The target is a pyridoxamine 5'-phosphate oxidase N-terminal domain-containing protein from Bacillaceae.

Target sequence: MANRVETYLIPALFEALQEDRLVTIATIDGESGNPAIHAISWIRALDEKLLRIAVHSRSRMVENLKHNPAVAIHLLANESAYSISGIGRILTERAADVSVQTAIIEIHVTEIRDVMFYGSKITSEPKHEKTYDEQAAKNLDRQVLEALRKGG

Starting nanobody, numbered sequentially along the chain: QVQLVESGGGSVQAGGSLRLSCAASGSISSSDSMGWYRQAPGKQRELVAAILFGDIILYADFVKGRFTISRDNAKNTVYLQMNSLKPEDTAVYYCKAILLKRGGRPKKYDYWGQGTQVTVSS

This is the structural model for those sequences.
């Protein structure tokens, strides 16, 4: 089996993270020590080792990262499944120009691993859609994208 | 299943104010999203303001603090207070409601009012 571990976002994953995309993120609960799973779509790769995400300020992810900065992102892309390990840092708990109370988290990538069984591939990726007003959703997404780009 | 009735439109001179109301009837809850769109002649209908999920307020960029959206849950009524009106605010203003039904797969239902004319003269 070929080595499927990298320390940087390979081009396919970097490109995949140039748009909003549904991903799963694991953090460590500071009280129980158990893994906690979150789903988010406000994510961007800024370069090959740097990601930023946006979550509601009251998300348990924010509290977990204050106690343990370790994160893992599960991404379905490039016909495979990847684990992106990193260290999370809260840039702000409340971005100034976003209509929803929004925390901005920066993630320094430490390891990327293709975790798909080599005899399998992903044939269809999950899709998601907003369940509220379409124009309001576009406006909110634009606000969040700007917050991701400027770090707050 | 939901009916929306707008009121409060009319003519006003630039710099003036108007308050639009949209009374909702039928199976609507305080957590459903409601908002205002507008359509000027020859243009596409555009969002003005919305209250999402009952509590998240979002405005279009062109509002720039001149308009305020609010909701009276007891009356199932959403309001748009429009101040410092400009001639370019001239349009038909439509109330919109979005209900999310979750019995199984979530399904979104859009409801529109009939519209109310706002005319701002120079």
């Amino acid at each position: 089996m070929a080595n499927r571990v990298e320390t940087y976002l390979i081009p396919a994953l970097f490109e995949a993270l140039q748009e909003d995309r549904l991903v799963t993120i694991a953090t460590i609960d500071g009280e129980s020590g158990n893994p906690a799973i979150h789903a988010i779509s406000w994510i961007r790769a800024l370069d090959e080792k740097l990601l930023r995400i946006a979550v509601h300020s009251r998300s348990r992810m924010v509290e977990n990262l204050k106690h343990n900065p370790a994160v893992a992102i599960h991404l379905l892309a490039n016909e495979s499944a990847y684990s992106i390990s990193g260290i999370g840092r809260i840039l702000t708990e409340r971005a100034a120009d976003v209509s929803v109370q929004t925390a901005i988290i920066e993630i320094h990538v430490t390891e990327i691993r293709d975790v798909m069984f080599y005899g399998s591939k992903i044939t269809s990726e999950p899709k998601h859609e907003k369940t509220y007003d379409e124009q309001a959703a576009k406006n909110l997404d634009r606000q969040v994208l700007e917050a991701l780009r400027k770090g707050g | 299943q939901v009916q929306l009735v707008e009121s409060g439109g009319g003519s006003v001179q630039a710099g003036g104010s108007l308050r639009l109301s949209c009374a909702a009837s039928g199976s609507i809850s305080s957590s459903d999203s409601m908002g205002w769109y507008r359509q000027a002649p020859g243009k596409q209908r555009e969002l003005v303001a919305a209250i999402l999920f009952g509590d998240i307020i979002l405005y279009a960029d062109f509002v720039k603090g001149r308009f305020t959206i609010s909701r009276d849950n007891a009356k199932n009524t959403v309001y748009l207070q429009m101040n410092s009106l400009k001639p370019e605010d001239t349009a038909v203003y439509y109330c919109k409601a979005i209900l999310l039904k979750r019995g199984g797969r979530p399904k979104k239902y859009d409801y529109w009012g009939q519209g109310t004319q706002v005319t701002v003269s120079s």

All structures and binding changes described here were computed, and none was measured.

The first variant carried I56→V in the binder's CDR2, where isoleucine rested against the target's V100. Predicted affinity rose, and the variant became the parent. Valine touched both S99 and V100 of that target loop, although the binder's K96 no longer nestled against target D133. A shorter branched side chain probably fitted the loop more comfortably.

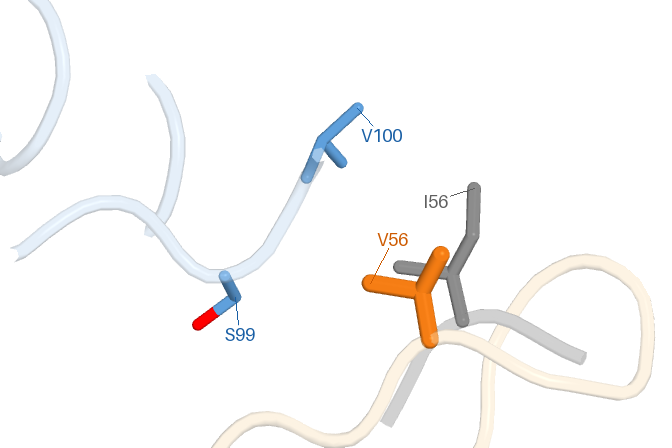
I56→V beside target S99 and V100, with the old side chain gray, the new one orange and target residues blue. Only one of the repeated predictions is pictured each time, with dashes for its possible hydrogen bonds; some don't hold up in repeat predictions, and the text doesn't count them.

F53→R/I57→S/L58→W/I98→K altered CDR2 and CDR3 together. In the parent, F53 lay against target Y132, I57 made a backbone hydrogen bond to target S99, L58 covered target A136, N139 and L140, and I98 met target D133. The predicted effect was strongly negative, and the parent stayed. No reliable binding mode emerged. New charges or the bulky tryptophan may have disrupted the packing, but no single mutation could be blamed.

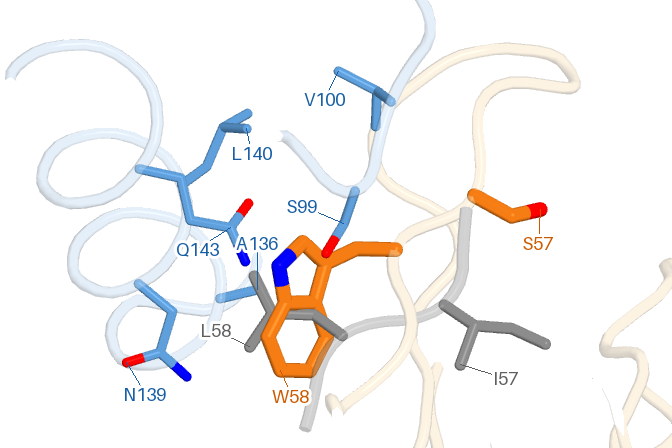
L58→W and I57→S near target S99, V100, A136, N139 and L140.

I98→V shortened the CDR3 residue that sat against target D133. This variant ranked far better and became the parent. Valine reached target Y132 as well as D133, and the binder's K96 regained its close fit with D133, while framework residues R45 and L47 lost their backbone hydrogen bonds to target Q135. Removing a methyl group may have let the target's Y132–D133 segment settle more snugly against CDR3.

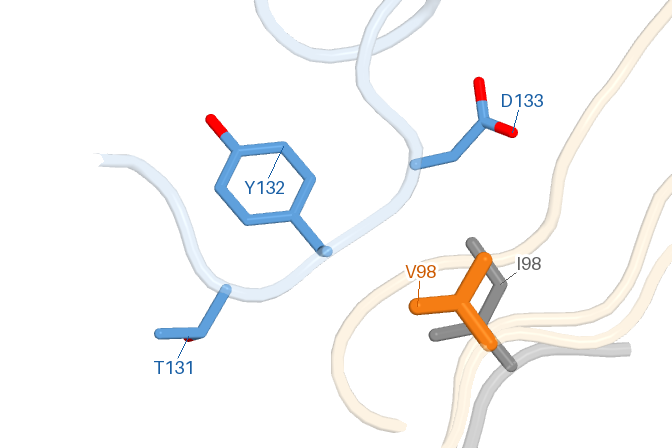
I98→V beside target T131, Y132 and D133.

A50→F put a large ring in place of a CDR2 alanine that only grazed target A136. Predicted affinity held steady, so the parent was kept. The ring leaned on target D133, and the binder's L47 recovered its backbone hydrogen bond to target Q135. There seemed to be room here, though an aromatic ring beside a carboxylate may offer little reward.

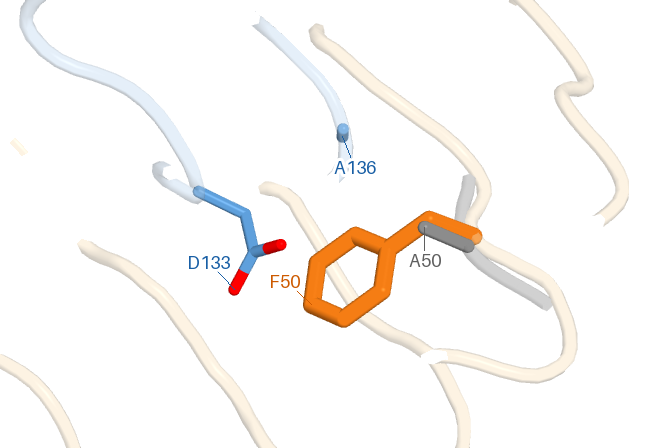
A50→F with target D133 and A136.

S33→L/F53→V/V56→R/V98→L involved all three CDRs. S33 had brushed target Y132 and D133, F53 had met Y132, V56 had touched the target's S99 and V100, and V98 had pressed on Y132 and D133. The set was predicted to diminish binding sharply and was dropped. The complex could not be modelled with confidence. Enlarging both valines that had earlier helped was a plausible cause, though the other mutations could have contributed.

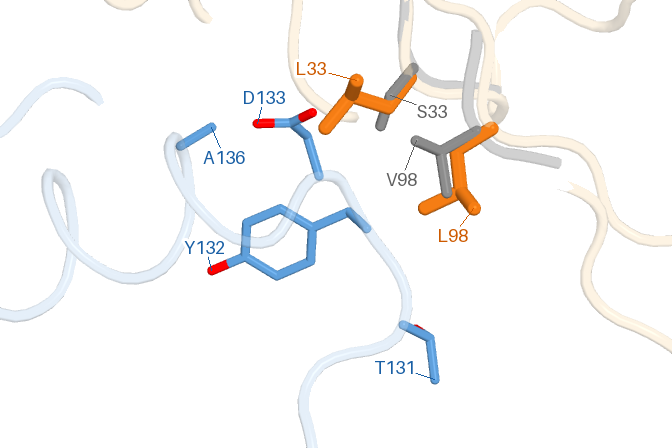
V98→L and S33→L, overlaid on the parent's pose, near target T131, Y132, D133 and A136.

The next variant combined L52→I/I57→N/L100→V/P106→I. In CDR2, L52 contacted target Y132 and A136, and I57 by then only skimmed target S99. In CDR3, L100 touched target T131, while P106 had no stable partner. The combination was predicted to boost binding, and all four mutations passed into the new parent. I52 kept Y132 but left A136, N57 still skimmed S99, the binder's V100 held T131, and I106 lightly touched it too. The binder's F53 also gained contact with the target's V100. A subtle repacking may explain the gain, but credit could not be assigned to any one mutation.

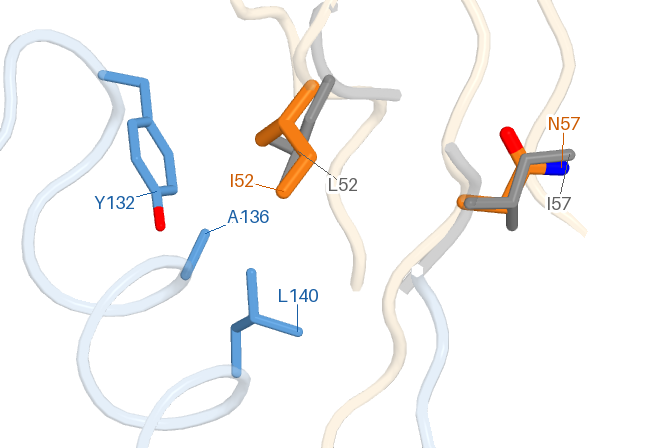
L52→I and I57→N with target Y132, A136 and L140.

S33→G/F53→Q/L58→I/I106→L replaced two peripheral residues and two with firmer contacts. S33 lay at the edge of target Y132 and D133, and I106 at the edge of target T131. F53 spanned the target's V100 and Y132, and L58 covered its A136, N139 and L140. Predicted affinity fell, and the parent stood. G33 and L106 had no lasting contacts, Q53 only brushed T131 and Y132, and I58 lost N139. This general thinning of the interface probably accounted for the decline.

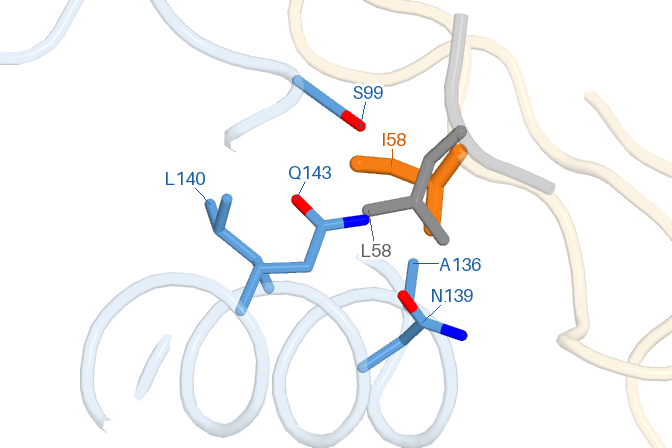
L58→I beside target S99, A136, N139, L140 and Q143.

V98→T introduced a hydroxyl where the binder's valine met target Y132 and D133. The predicted effect was neutral, and valine was retained. Threonine kept the same contacts. Since the two residues have nearly the same shape, size seemed to matter more here than strict hydrophobicity.

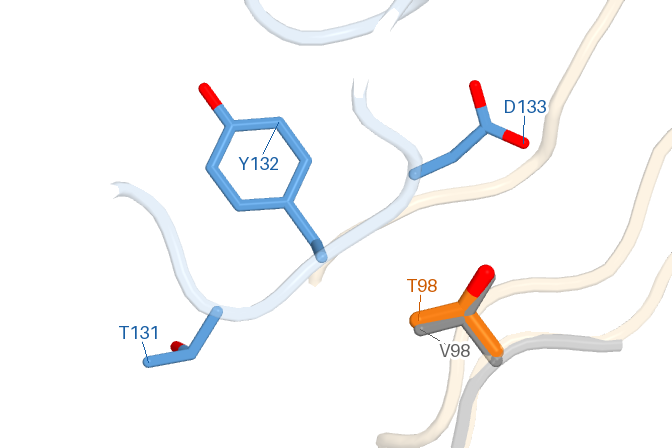
V98→T next to target T131, Y132 and D133.

S33→T/L58→F/Y59→F/K96→R was a set of chemically conservative swaps. S33 grazed target Y132 and D133, L58 lay over target A136, N139 and L140, Y59 brushed N139, and K96 both pressed against D133 and formed a salt bridge with it. The variant ranked far worse and was discarded. T33 behaved like serine, F58 exchanged L140 for target S99, and F59 lost touch with the target. R96 formed salt bridges with target D133 and E134 but no longer fitted closely against D133. Elsewhere in the binder, V56 lost S99 and V98 lost D133, while L47 regained its backbone bond to target Q135. The larger side chains may have displaced their neighbours at a cost that the added polar contacts could not repay.

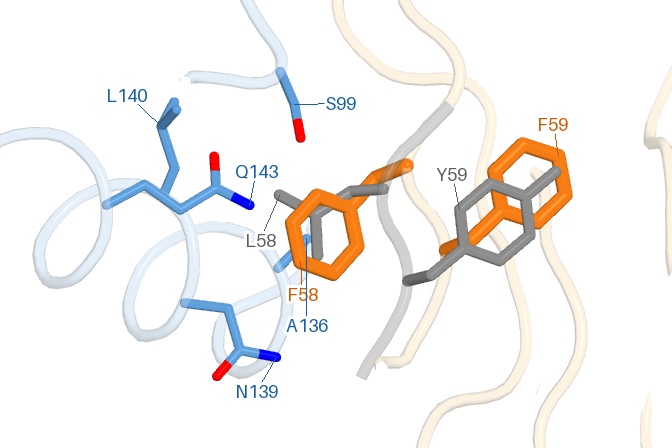
L58→F and Y59→F near target S99, A136, N139, L140 and Q143.

V56→M lengthened the binder side chain facing the target's S99 and V100. The predicted effect was negative, so valine remained. Methionine touched V100 but not S99, as the original isoleucine had, which suggested that this loop suits a short, branched partner.

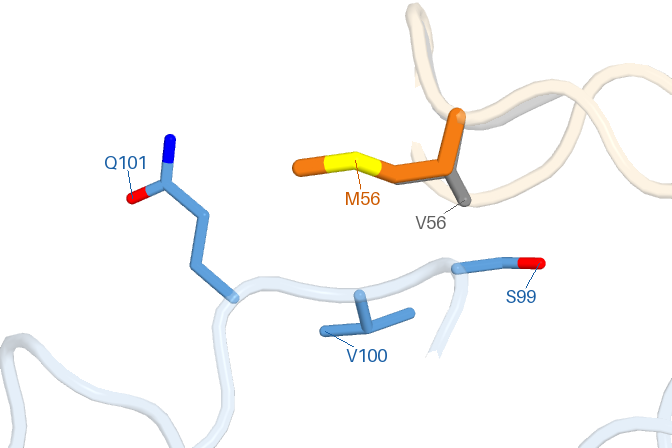
V56→M beside target S99, V100 and Q101.

L58→E placed a charge where the binder's leucine covered A136, N139 and L140 on the target helix. The variant ranked about level with the parent and was not adopted. Glutamate still lay against A136 and L140 and formed hydrogen bonds to target S99 and Q143, but the N139 contact went, as did the close fit of the binder's K96 against target D133. The new bonds may have just offset those losses and the cost of partly burying a carboxylate.

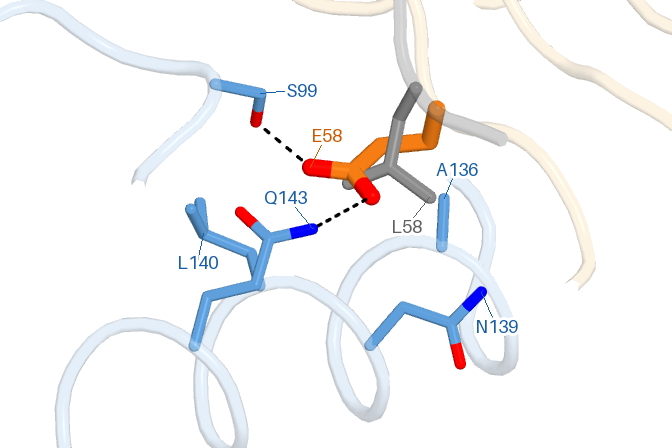
L58→E among target S99, A136, N139, L140 and Q143.

I52→V/L58→H/V100→D/K108→N altered the binder's contacts with target Y132 (through I52), with the helix around A136 (through L58) and with T131 (through V100 and K108). Predicted affinity fell steeply, leaving the parent in place. No dependable pose was found, so the cause remained uncertain. Giving both partners of T131 short polar side chains could have loosened CDR3, but the CDR2 mutations might equally have been responsible.

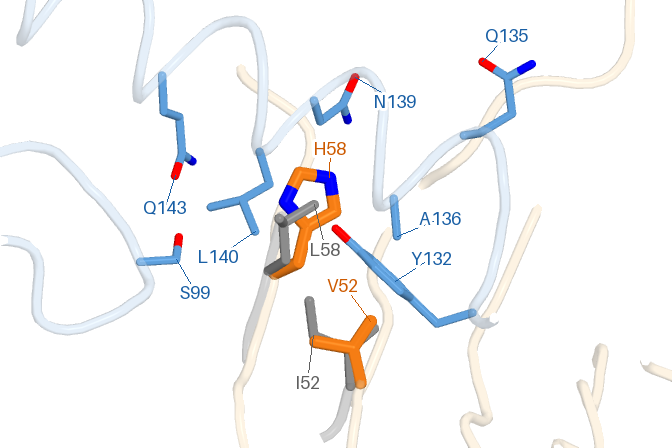
L58→H and I52→V, overlaid on the parent's pose, near target Y132, A136, N139 and L140.

In D32→N/F53→P/N57→K/L99→T, the binder's D32 and L99 had no persistent contacts, N57 skimmed target S99, and F53 bridged the target's V100 and Y132. Predicted binding was essentially unchanged, and the parent was kept. N32 hydrogen-bonded to target T131, including its backbone, and leaned on Y132, while the binder's S33 gained a bond to the backbone of target D133. P53 held Y132 but lost V100, and K57 and T99 stayed as peripheral as their predecessors. The new CDR1 contacts may have compensated for the missing aromatic ring.

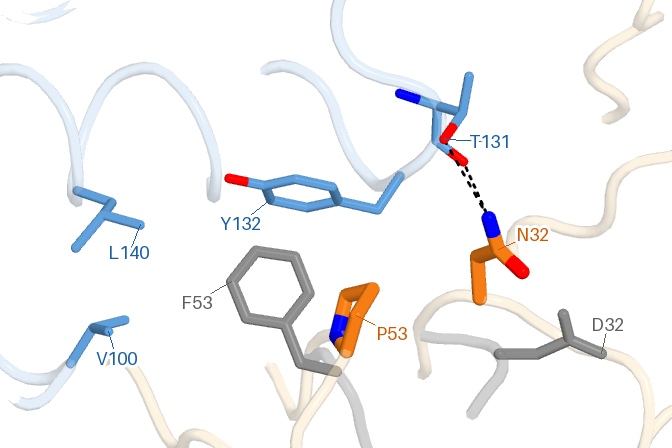
F53→P and D32→N with target V100, T131, Y132 and L140.

V56→T added polarity to the binder residue resting on the target's S99 and V100. The predicted effect was again neutral, and valine stayed. Threonine preserved both contacts, supporting the inference that a compact, branched shape was what counted at this position.

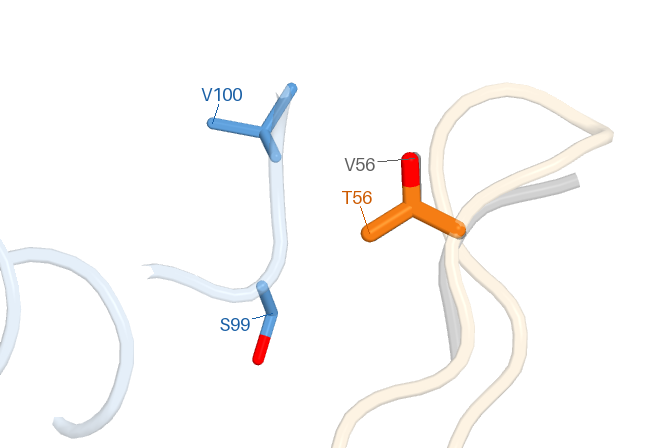
V56→T beside target S99 and V100.

A50→V modestly enlarged the binder alanine lying just within reach of target A136. Predicted affinity barely moved, and the mutation was not carried forward. Valine made firmer contact with A136, but the binder's L47 lost its own contact there, and K96 eased away from target D133. One contact seemed simply to have replaced another.

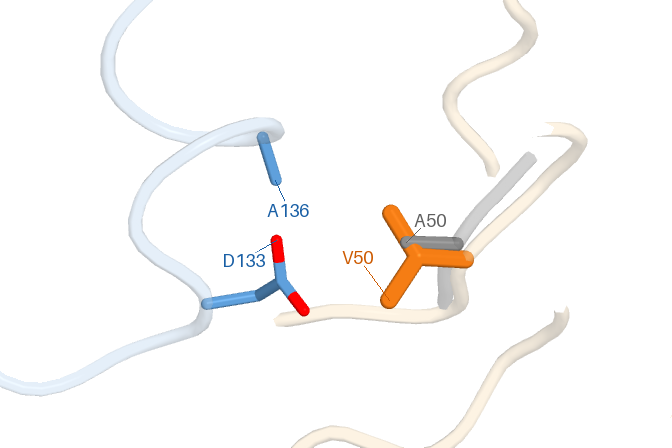
A50→V with target D133 and A136.

The best design overall carried L52→I/I56→V/I57→N/I98→V/L100→V/P106→I. It ranked far better than the starting nanobody, and its interface was predicted with confidence.

Final sequence: QVQLVESGGGSVQAGGSLRLSCAASGSISSSDSMGWYRQAPGKQRELVAAIIFGDVNLYADFVKGRFTISRDNAKNTVYLQMNSLKPEDTAVYYCKAVLVKRGGRIKKYDYWGQGTQVTVSS

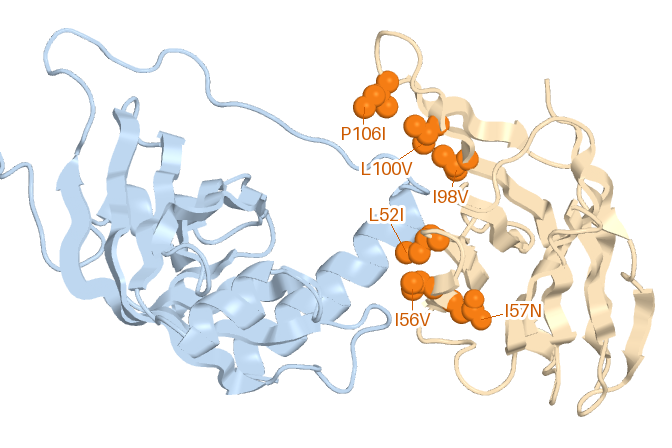
The final complex, with the target pale blue, the binder pale orange and the side chains that differ from the start as orange spheres.

The predictions favored a binder that closely fits the target's T131–D133 loop, the following helix and the S99–V100 loop. Target D133 was held by a salt bridge from K96 and a hydrogen bond from framework Y37. Target Y132 was surrounded by the nonpolar I52, F53 and V98, and T131 by the binder's V100 and K108. Along the helix, L47 met target Q135 and A136, L58 covered A136, N139 and L140, and D61 formed a salt bridge with R142. Y37, L47 and D61 were never varied, so their importance rested on the modelled contacts alone.

The clearest predicted preference was for small, β-branched side chains at binder positions 56 and 98. Valine outranked isoleucine at both, threonine did about as well as valine, and methionine at 56 did worse. Position 58 accepted leucine or glutamate, and position 50 tolerated alanine, valine or phenylalanine without gain. The predictions argued against longer side chains at 56 and 98. They also counselled caution with rings at 58, arginine at 96 and short polar residues at 100 and 108, although these appeared only alongside other mutations. Extra hydrogen bonds or salt bridges brought no predicted gain where existing packing was lost.